Substitutions in a minibinder against a putative DNA gyrase inhibitory protein

The target was a putative DNA gyrase inhibitory protein from Bacillota.

Target sequence: MELQFELLADQQLAYMRRIGAYGEENYELMDKFKNWAGKNQLLNEDAIIYGIARDNPQITAPENCRYDVGIVVGADFKVNELEIERIEGGRYLIFKIEHTAAAVQEFWNGVFRILQEKNQIFDENRLILERYAVKLVEKGYCEFCVPIK

Starting binder sequence: DLLKEFLEAVEKKGFEYAVGFLSYRVGMAYLYGKLEGSKEEKKALREAIKAIEEKDEEKALKIAKDYLKSQ

The two are predicted to dock like this:
Amino acid sequence: MELQFELLADQQLAYMRRIGAYGEENYELMDKFKNWAGKNQLLNEDAIIYGIARDNPQITAPENCRYDVGIVVGADFKVNELEIERIEGGRYLIFKIEHTAAAVQEFWNGVFRILQEKNQIFDENRLILERYAVKLVEKGYCEFCVPIK
Amino acid sequence: DLLKEFLEAVEKKGFEYAVGFLSYRVGMAYLYGKLEGSKEEKKALREAIKAIEEKDEEKALKIAKDYLKSQ
Repeated sequence: MELQFELLADQQLAYMRRIGAYGEENYELMDKFKNWAGKNQLLNEDAIIYGIARDNPQITAPENCRYDVGIVVGADFKVNELEIERIEGGRYLIFKIEHTAAAVQEFWNGVFRILQEKNQIFDENRLILERYAVKLVEKGYCEFCVPIK
Repeated sequence: DLLKEFLEAVEKKGFEYAVGFLSYRVGMAYLYGKLEGSKEEKKALREAIKAIEEKDEEKALKIAKDYLKSQ
């Protein structure tokens, strides 16, 4: 696990949404989205895909939980199949991890302790971003972008 | 009751899935400052997570089961 502070710019996200309990269906949406993006020639070497759990499953009923999968696009992007939303930038702590279930588990087990050790405060008004930069994924890595105050 | 949900997930979908579920839910609870429960429950959660990190499936299951029996 490698840590980096990053100041993100606002980003435009073209995405698909699933509503329902978080689980295997979120991975199915990710696969569906990647296939769609590949067929539409959006997966160049600089492409960035985000996975976003929009809701806190401890407060939001499973049937109302929203999971988004999207790709970073330019301001002029238009496609009927996708919704468009701005991802708020700002200060993030970036957790670069192996693209494995075990590494994701390790991230969730340690994220709060690591923020405390780094004297950082989670910004609950912004989203935790699962970042899949094509260049990193090809090397077997992905990122969790945790918003900090 | 996260430890009960953990054991149910083990039963329904297997240990690896249940570990992911528990790790995610506990991590989210800590981030939002909403980890509820008794001192005993929080201790059992920490010990189960530690056993998971050590890759000790039997120990993780025993911790969760022993906690629930004590309730």

All structures and binding outcomes described here were predicted by computation, and none was measured.

The first variant carried I49V in helix 3 of the binder, where I49 lay against target N109. As a result of this substitution, predicted affinity was neither appreciably gained nor lost, and the starting design remained the current lead. V49 still reached N109, suggesting that the extra methyl group of isoleucine added little.

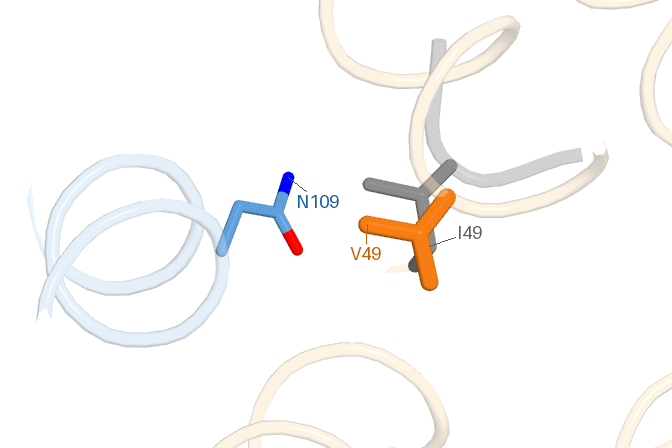
Binder substitution I49V beside target N109, with the old side chain in gray, the new one in orange and the target in blue. The close-ups each come from a single predicted structure, whose polar contacts are dashed; some don't hold up in repeat predictions, and the text doesn't count them.

L31Y replaced a leucine in binder helix 2 that rested on a hydrophobic patch formed by target V111, F112 and F122. This variant was predicted to bind far less avidly than the current lead. It could not be placed reliably on the target, so its contacts were unknown, but the patch may have had no room for a rigid ring with a polar hydroxyl.

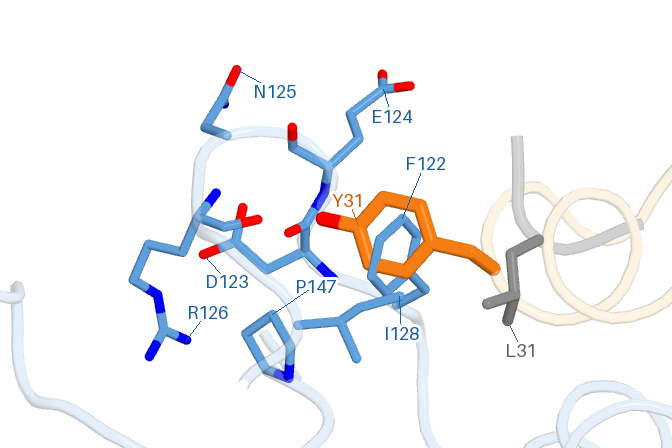
L31Y laid onto the earlier design's pose, with target residues including F122, E124 and I128.

Y32R and I49T were introduced together. Binder Y32 had contacted target F122 and E124, and I49 had contacted target N109. Against the target, the variant was predicted to perform worse than the current lead. R32 kept F122 but lost E124, despite their opposite charges, while T49 stayed against N109. Both substitutions made a contacting side chain more polar, and either could have been responsible.

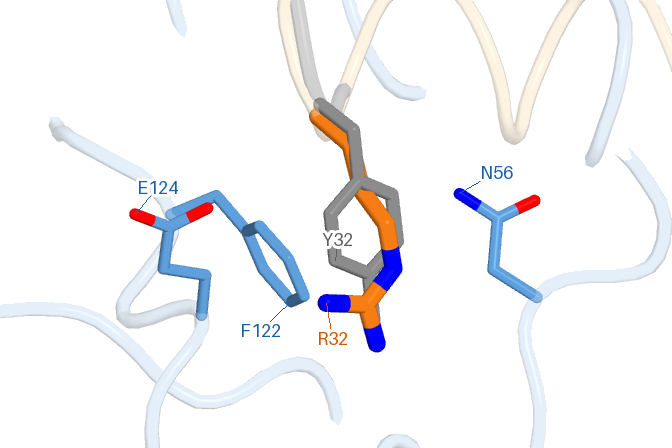
Y32R with target N56, F122 and E124.

Another pair combined Y17E with Y32M, both in helix 2. Binder Y17 had only grazed target Y22 and G23, whereas Y32 lay against target F122 and E124. Judged against the current lead, the pair conferred diminished binding in the model. M32 preserved the tyrosine's partners, but E17 sat close to the like charge of target E24. Repulsion was a plausible cause, although the substitutions were not tested separately.

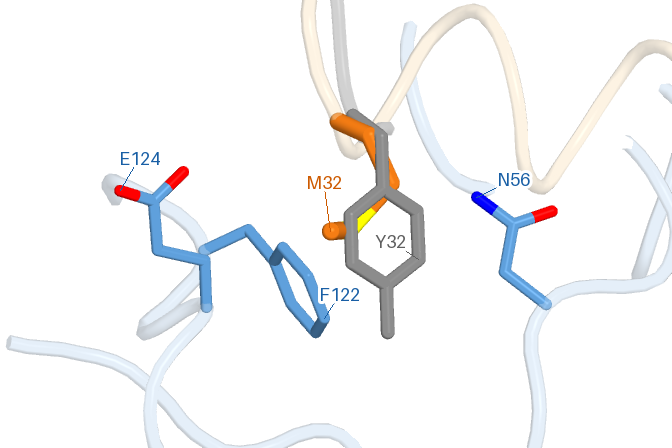
Y32M with target N56, F122 and E124.

L31I exchanged the binder leucine on target V111, F112 and F122 for its isomer. The predicted consequence was that binding worsened, and leucine was kept. I31 retained V111 and F122, lost F112 and reached target L115 and I128. Because size and hydrophobicity hardly changed, shape probably mattered: isoleucine branches nearer the backbone and suits a helix less well.

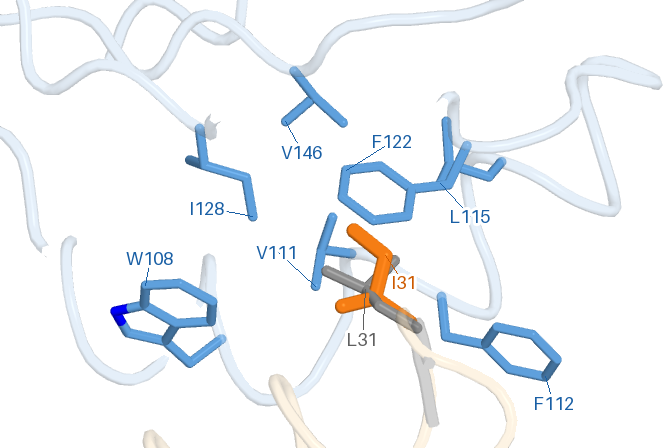
L31I among target residues including V111, F112, L115, F122 and I128.

V19M and G27Y were combined in helix 2, where binder V19 contacted target Q105 and G27 lightly brushed target W108. As a result of these substitutions, much predicted affinity was lost. No dependable bound arrangement emerged. A glycine facing the target can let a helix approach closely, so a tyrosine there may have collided with W108, but a contribution from V19M could not be excluded.

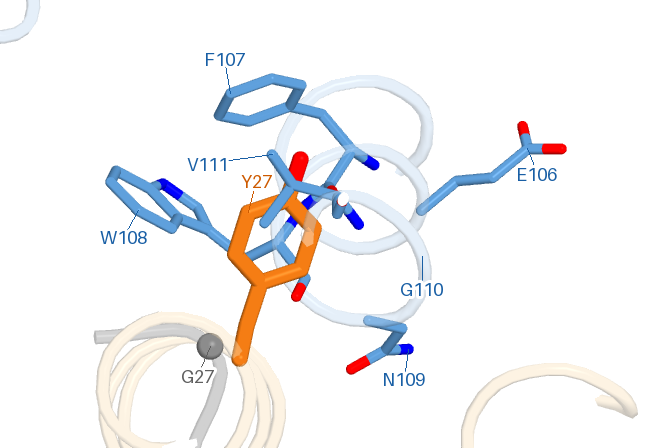
G27Y laid onto the earlier design's pose, with target residues E106 through V111.

Y24L removed an aromatic ring from binder helix 2 that had nestled against target Y22, P57 and W108. The variant was expected to bind far less avidly than the current lead. Its position on the target was uncertain. Aromatic residues and proline offer surfaces that pair well with a flat ring, and the shorter, branched leucine probably could not cover them.

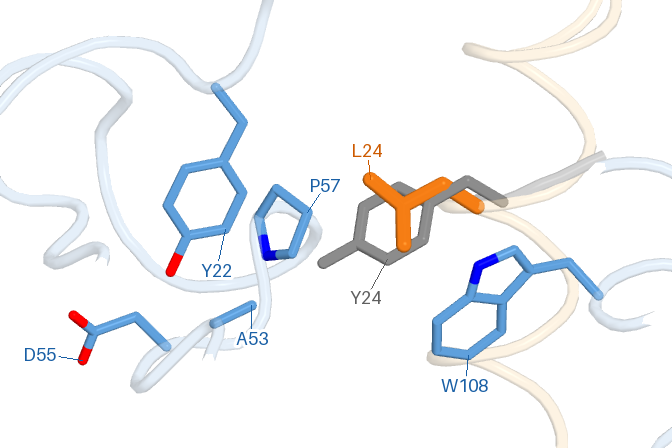
Y24L with target Y22, A53, D55, P57 and W108.

Y30L made the same exchange further along helix 2, where binder Y30 leaned on target F112. This variant was predicted to perform better against the target and became the current lead. L30 also contacted F112, so a change of partners did not explain the gain. Leucine may have fitted that ring more comfortably, or helped through its stronger preference for a helix.

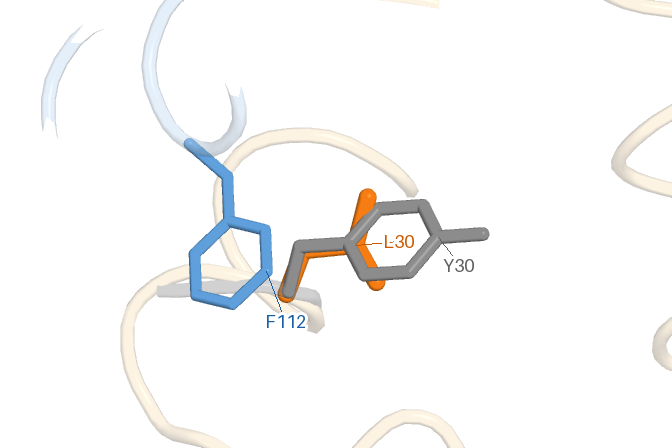
Y30L with target F112.

With L30 in place, E36P altered a binder loop residue that had no persistent contact with the target. Judged against the current lead, it conferred improved predicted binding and was carried forward. P36 rested against target Q58. Elsewhere, binder Y32 gained contact with target N56, and binder S23 moved its hydrogen bond from target N109 to Q105 while settling against N109. Proline may have both supplied a small nonpolar surface and stiffened the loop.

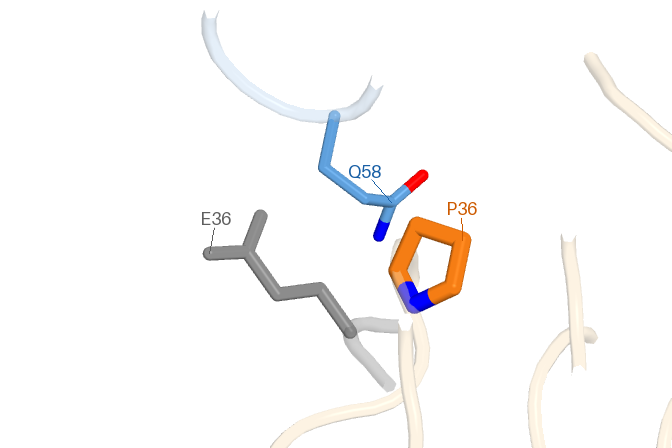
E36P with target Q58.

E53D shortened an acidic side chain in binder helix 3 that touched target N109 and formed a salt bridge with target R113. The computed consequence was that binding held at about the same level, so E53 was retained. D53 lost the salt bridge but stayed against N109 and hydrogen-bonded to it, while binder S23 traded its packing against N109 for a hydrogen bond. Either these changes offset one another or the salt bridge contributed little.

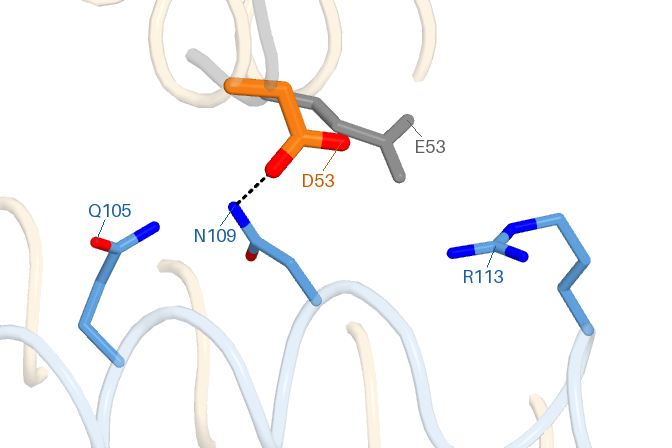
E53D with target Q105, N109 and R113.

Y32E was paired with K34Y. Binder Y32 had lain against target N56, F122 and E124, and K34, in the binder loop, had made only glancing contact with target Q58. As a result of the pair, predicted affinity fell sharply. E32 hydrogen-bonded to N56 but left F122 and E124, and Y34 found no lasting partner. Binder E16 gained a backbone hydrogen bond to target Q105, while binder S23 switched its hydrogen bond from Q105 to target N109 and lost its packing there. A carboxylate near the acidic E124 may have been unfavorable, though K34Y could also have contributed.

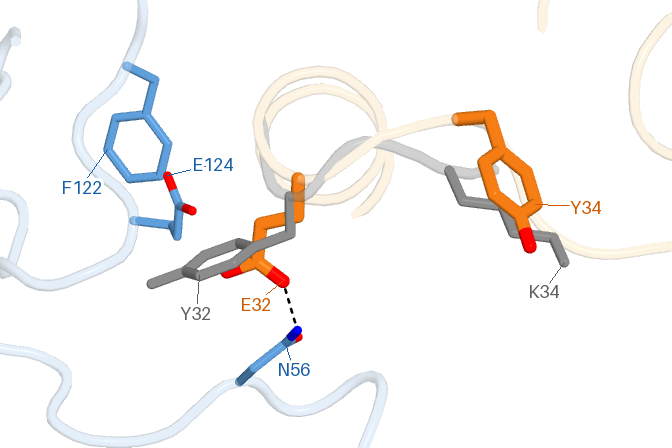
Y32E and K34Y with target N56, F122 and E124.

Y32N alone replaced the same binder tyrosine, which contacted target N56, F122 and E124, with a small neutral amide. The variant was predicted to bind about as well as the current lead, which was kept. N32 only skimmed those residues, and binder E16 and S23 shifted as in the preceding variant. The ring therefore appeared dispensable in this background. The earlier losses involving position 32 may have reflected the particular replacements or their accompanying substitutions.

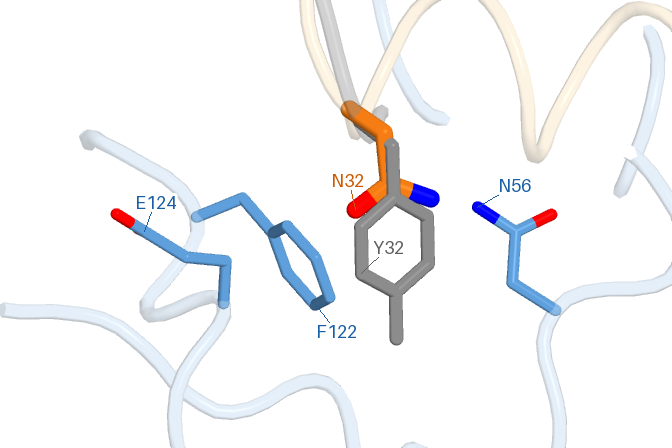
Y32N with target N56, F122 and E124.

Y24S and L31R together changed the binder residue on target Y22, P57 and W108 and the one on target V111, F112 and F122. In the prediction, this variant performed far worse than the current lead. It yielded no trustworthy model of the complex. Serine would leave the target's rings uncovered, and arginine would bring charge into a hydrophobic patch, so either might have sufficed.

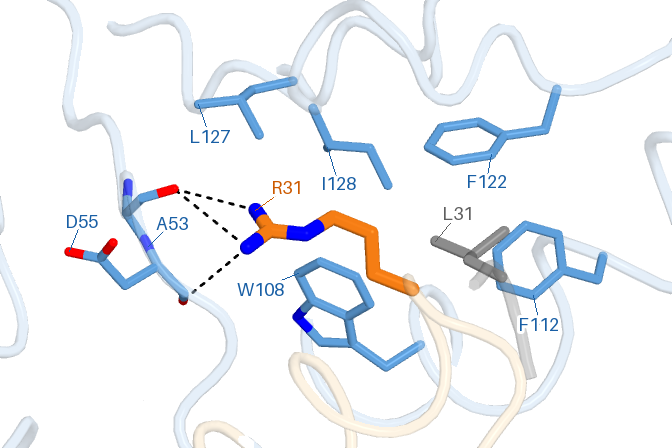
L31R with target residues including D55, W108, F112 and F122.

L31F put phenylalanine in place of the binder leucine that contacted target V111, F112 and F122. Judged against the current lead, it conferred greatly diminished predicted binding. The binding geometry could not be established. Since phenylalanine lacks a hydroxyl, this result and that of L31Y pointed to the bulk or shape of the ring as the likely shared problem.

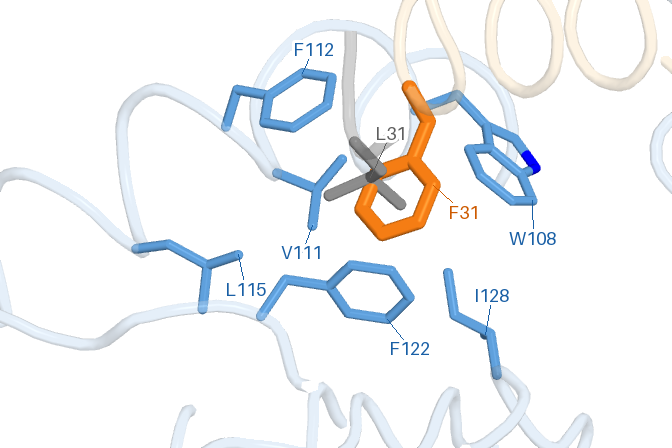
L31F with target residues including W108, V111, F112 and F122.

S23L and Y24F changed neighboring residues in helix 2. Binder S23 had touched target Q105 and N109 and hydrogen-bonded to Q105, while Y24 had rested on target Y22, P57 and W108. The predicted consequence was that binding improved, and the variant became the current lead. L23 gave up the hydrogen bond but kept both partners, and F24 kept those of the tyrosine. Binder K13 gained contact with target E24, binder E16 gained a backbone hydrogen bond to Q105, and binder V19 lost contact with Q105. Leucine may have covered more surface while phenylalanine preserved the ring, but neither could be credited alone.

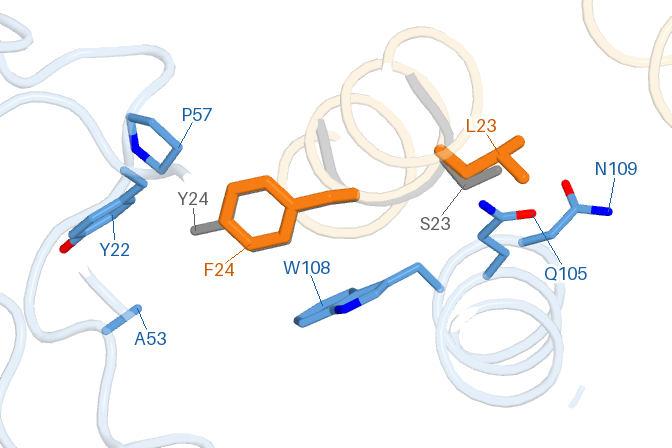
S23L and Y24F with target Y22, A53, P57, Q105, W108 and N109.

L31I was tried again in this new background, where binder L31 still lay on target V111, F112 and F122. As a result, a large amount of predicted affinity was lost, and leucine stayed. This time I31 kept all of those partners and added target I128, so the contacts did not explain the loss. As before, branching near the backbone may have given a poorer fit or a less stable helix.

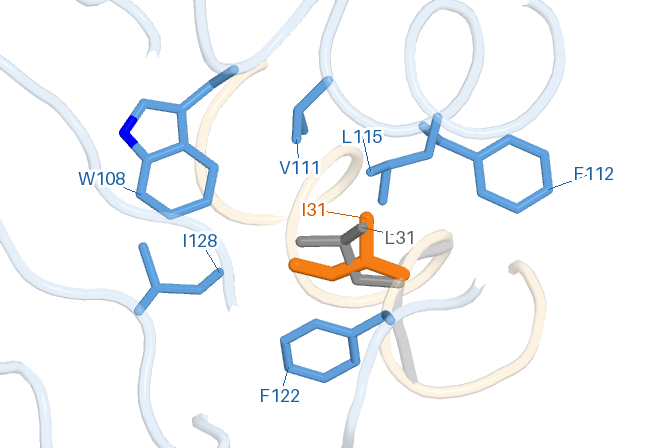
L31I with target residues including V111, F112, F122 and I128.

The best design overall carried S23L, Y24F, Y30L and E36P. It was predicted to bind far better than the starting design, and its interface was modelled with confidence.

Final binder sequence: DLLKEFLEAVEKKGFEYAVGFLLFRVGMALLYGKLPGSKEEKKALREAIKAIEEKDEEKALKIAKDYLKSQ

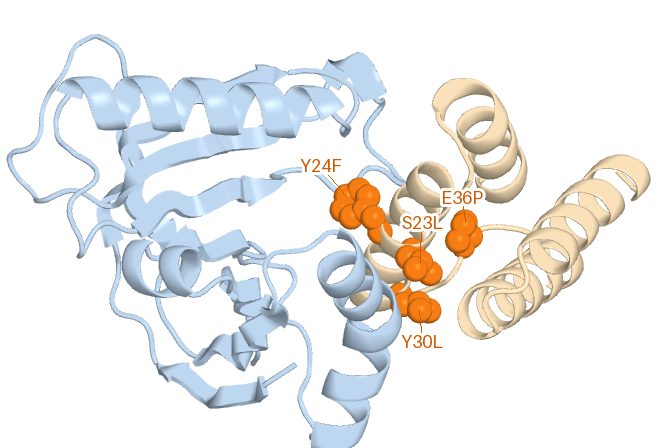
The final complex, with the target in pale blue, the binder in pale orange and the side chains that differ from the start as orange spheres.

The predictions favored a binder whose helix 2 presented a largely hydrophobic face to this target. Position 24 called for an aromatic ring against target Y22, P57 and W108, with no evident need for a hydroxyl, and binder M28 lay alongside it on P57 and W108. Position 31 called for leucine against target V111, F112 and F122. Leucine was also favored at position 30, on F112, and, together with F24, at position 23, on target Q105 and N109. In the loop, proline was favored at position 36, against target Q58.

Polar contacts surrounded this core in the final model: a salt bridge from binder K13 to target E24, and hydrogen bonds from binder E16 (through the backbone), R25 and E53 to target Q105, Q58 and N109, respectively. Their individual worth was not established. Binder positions 32, 49 and 53 tolerated asparagine, valine and aspartate, respectively. The predictions argued most clearly against removing the ring at position 24 and against isoleucine or an aromatic ring at position 31. On the weaker evidence of paired substitutions, they also argued against bulk at binder G27, charge at position 31, and acidic side chains at positions 17 and 32, near target E24 and E124.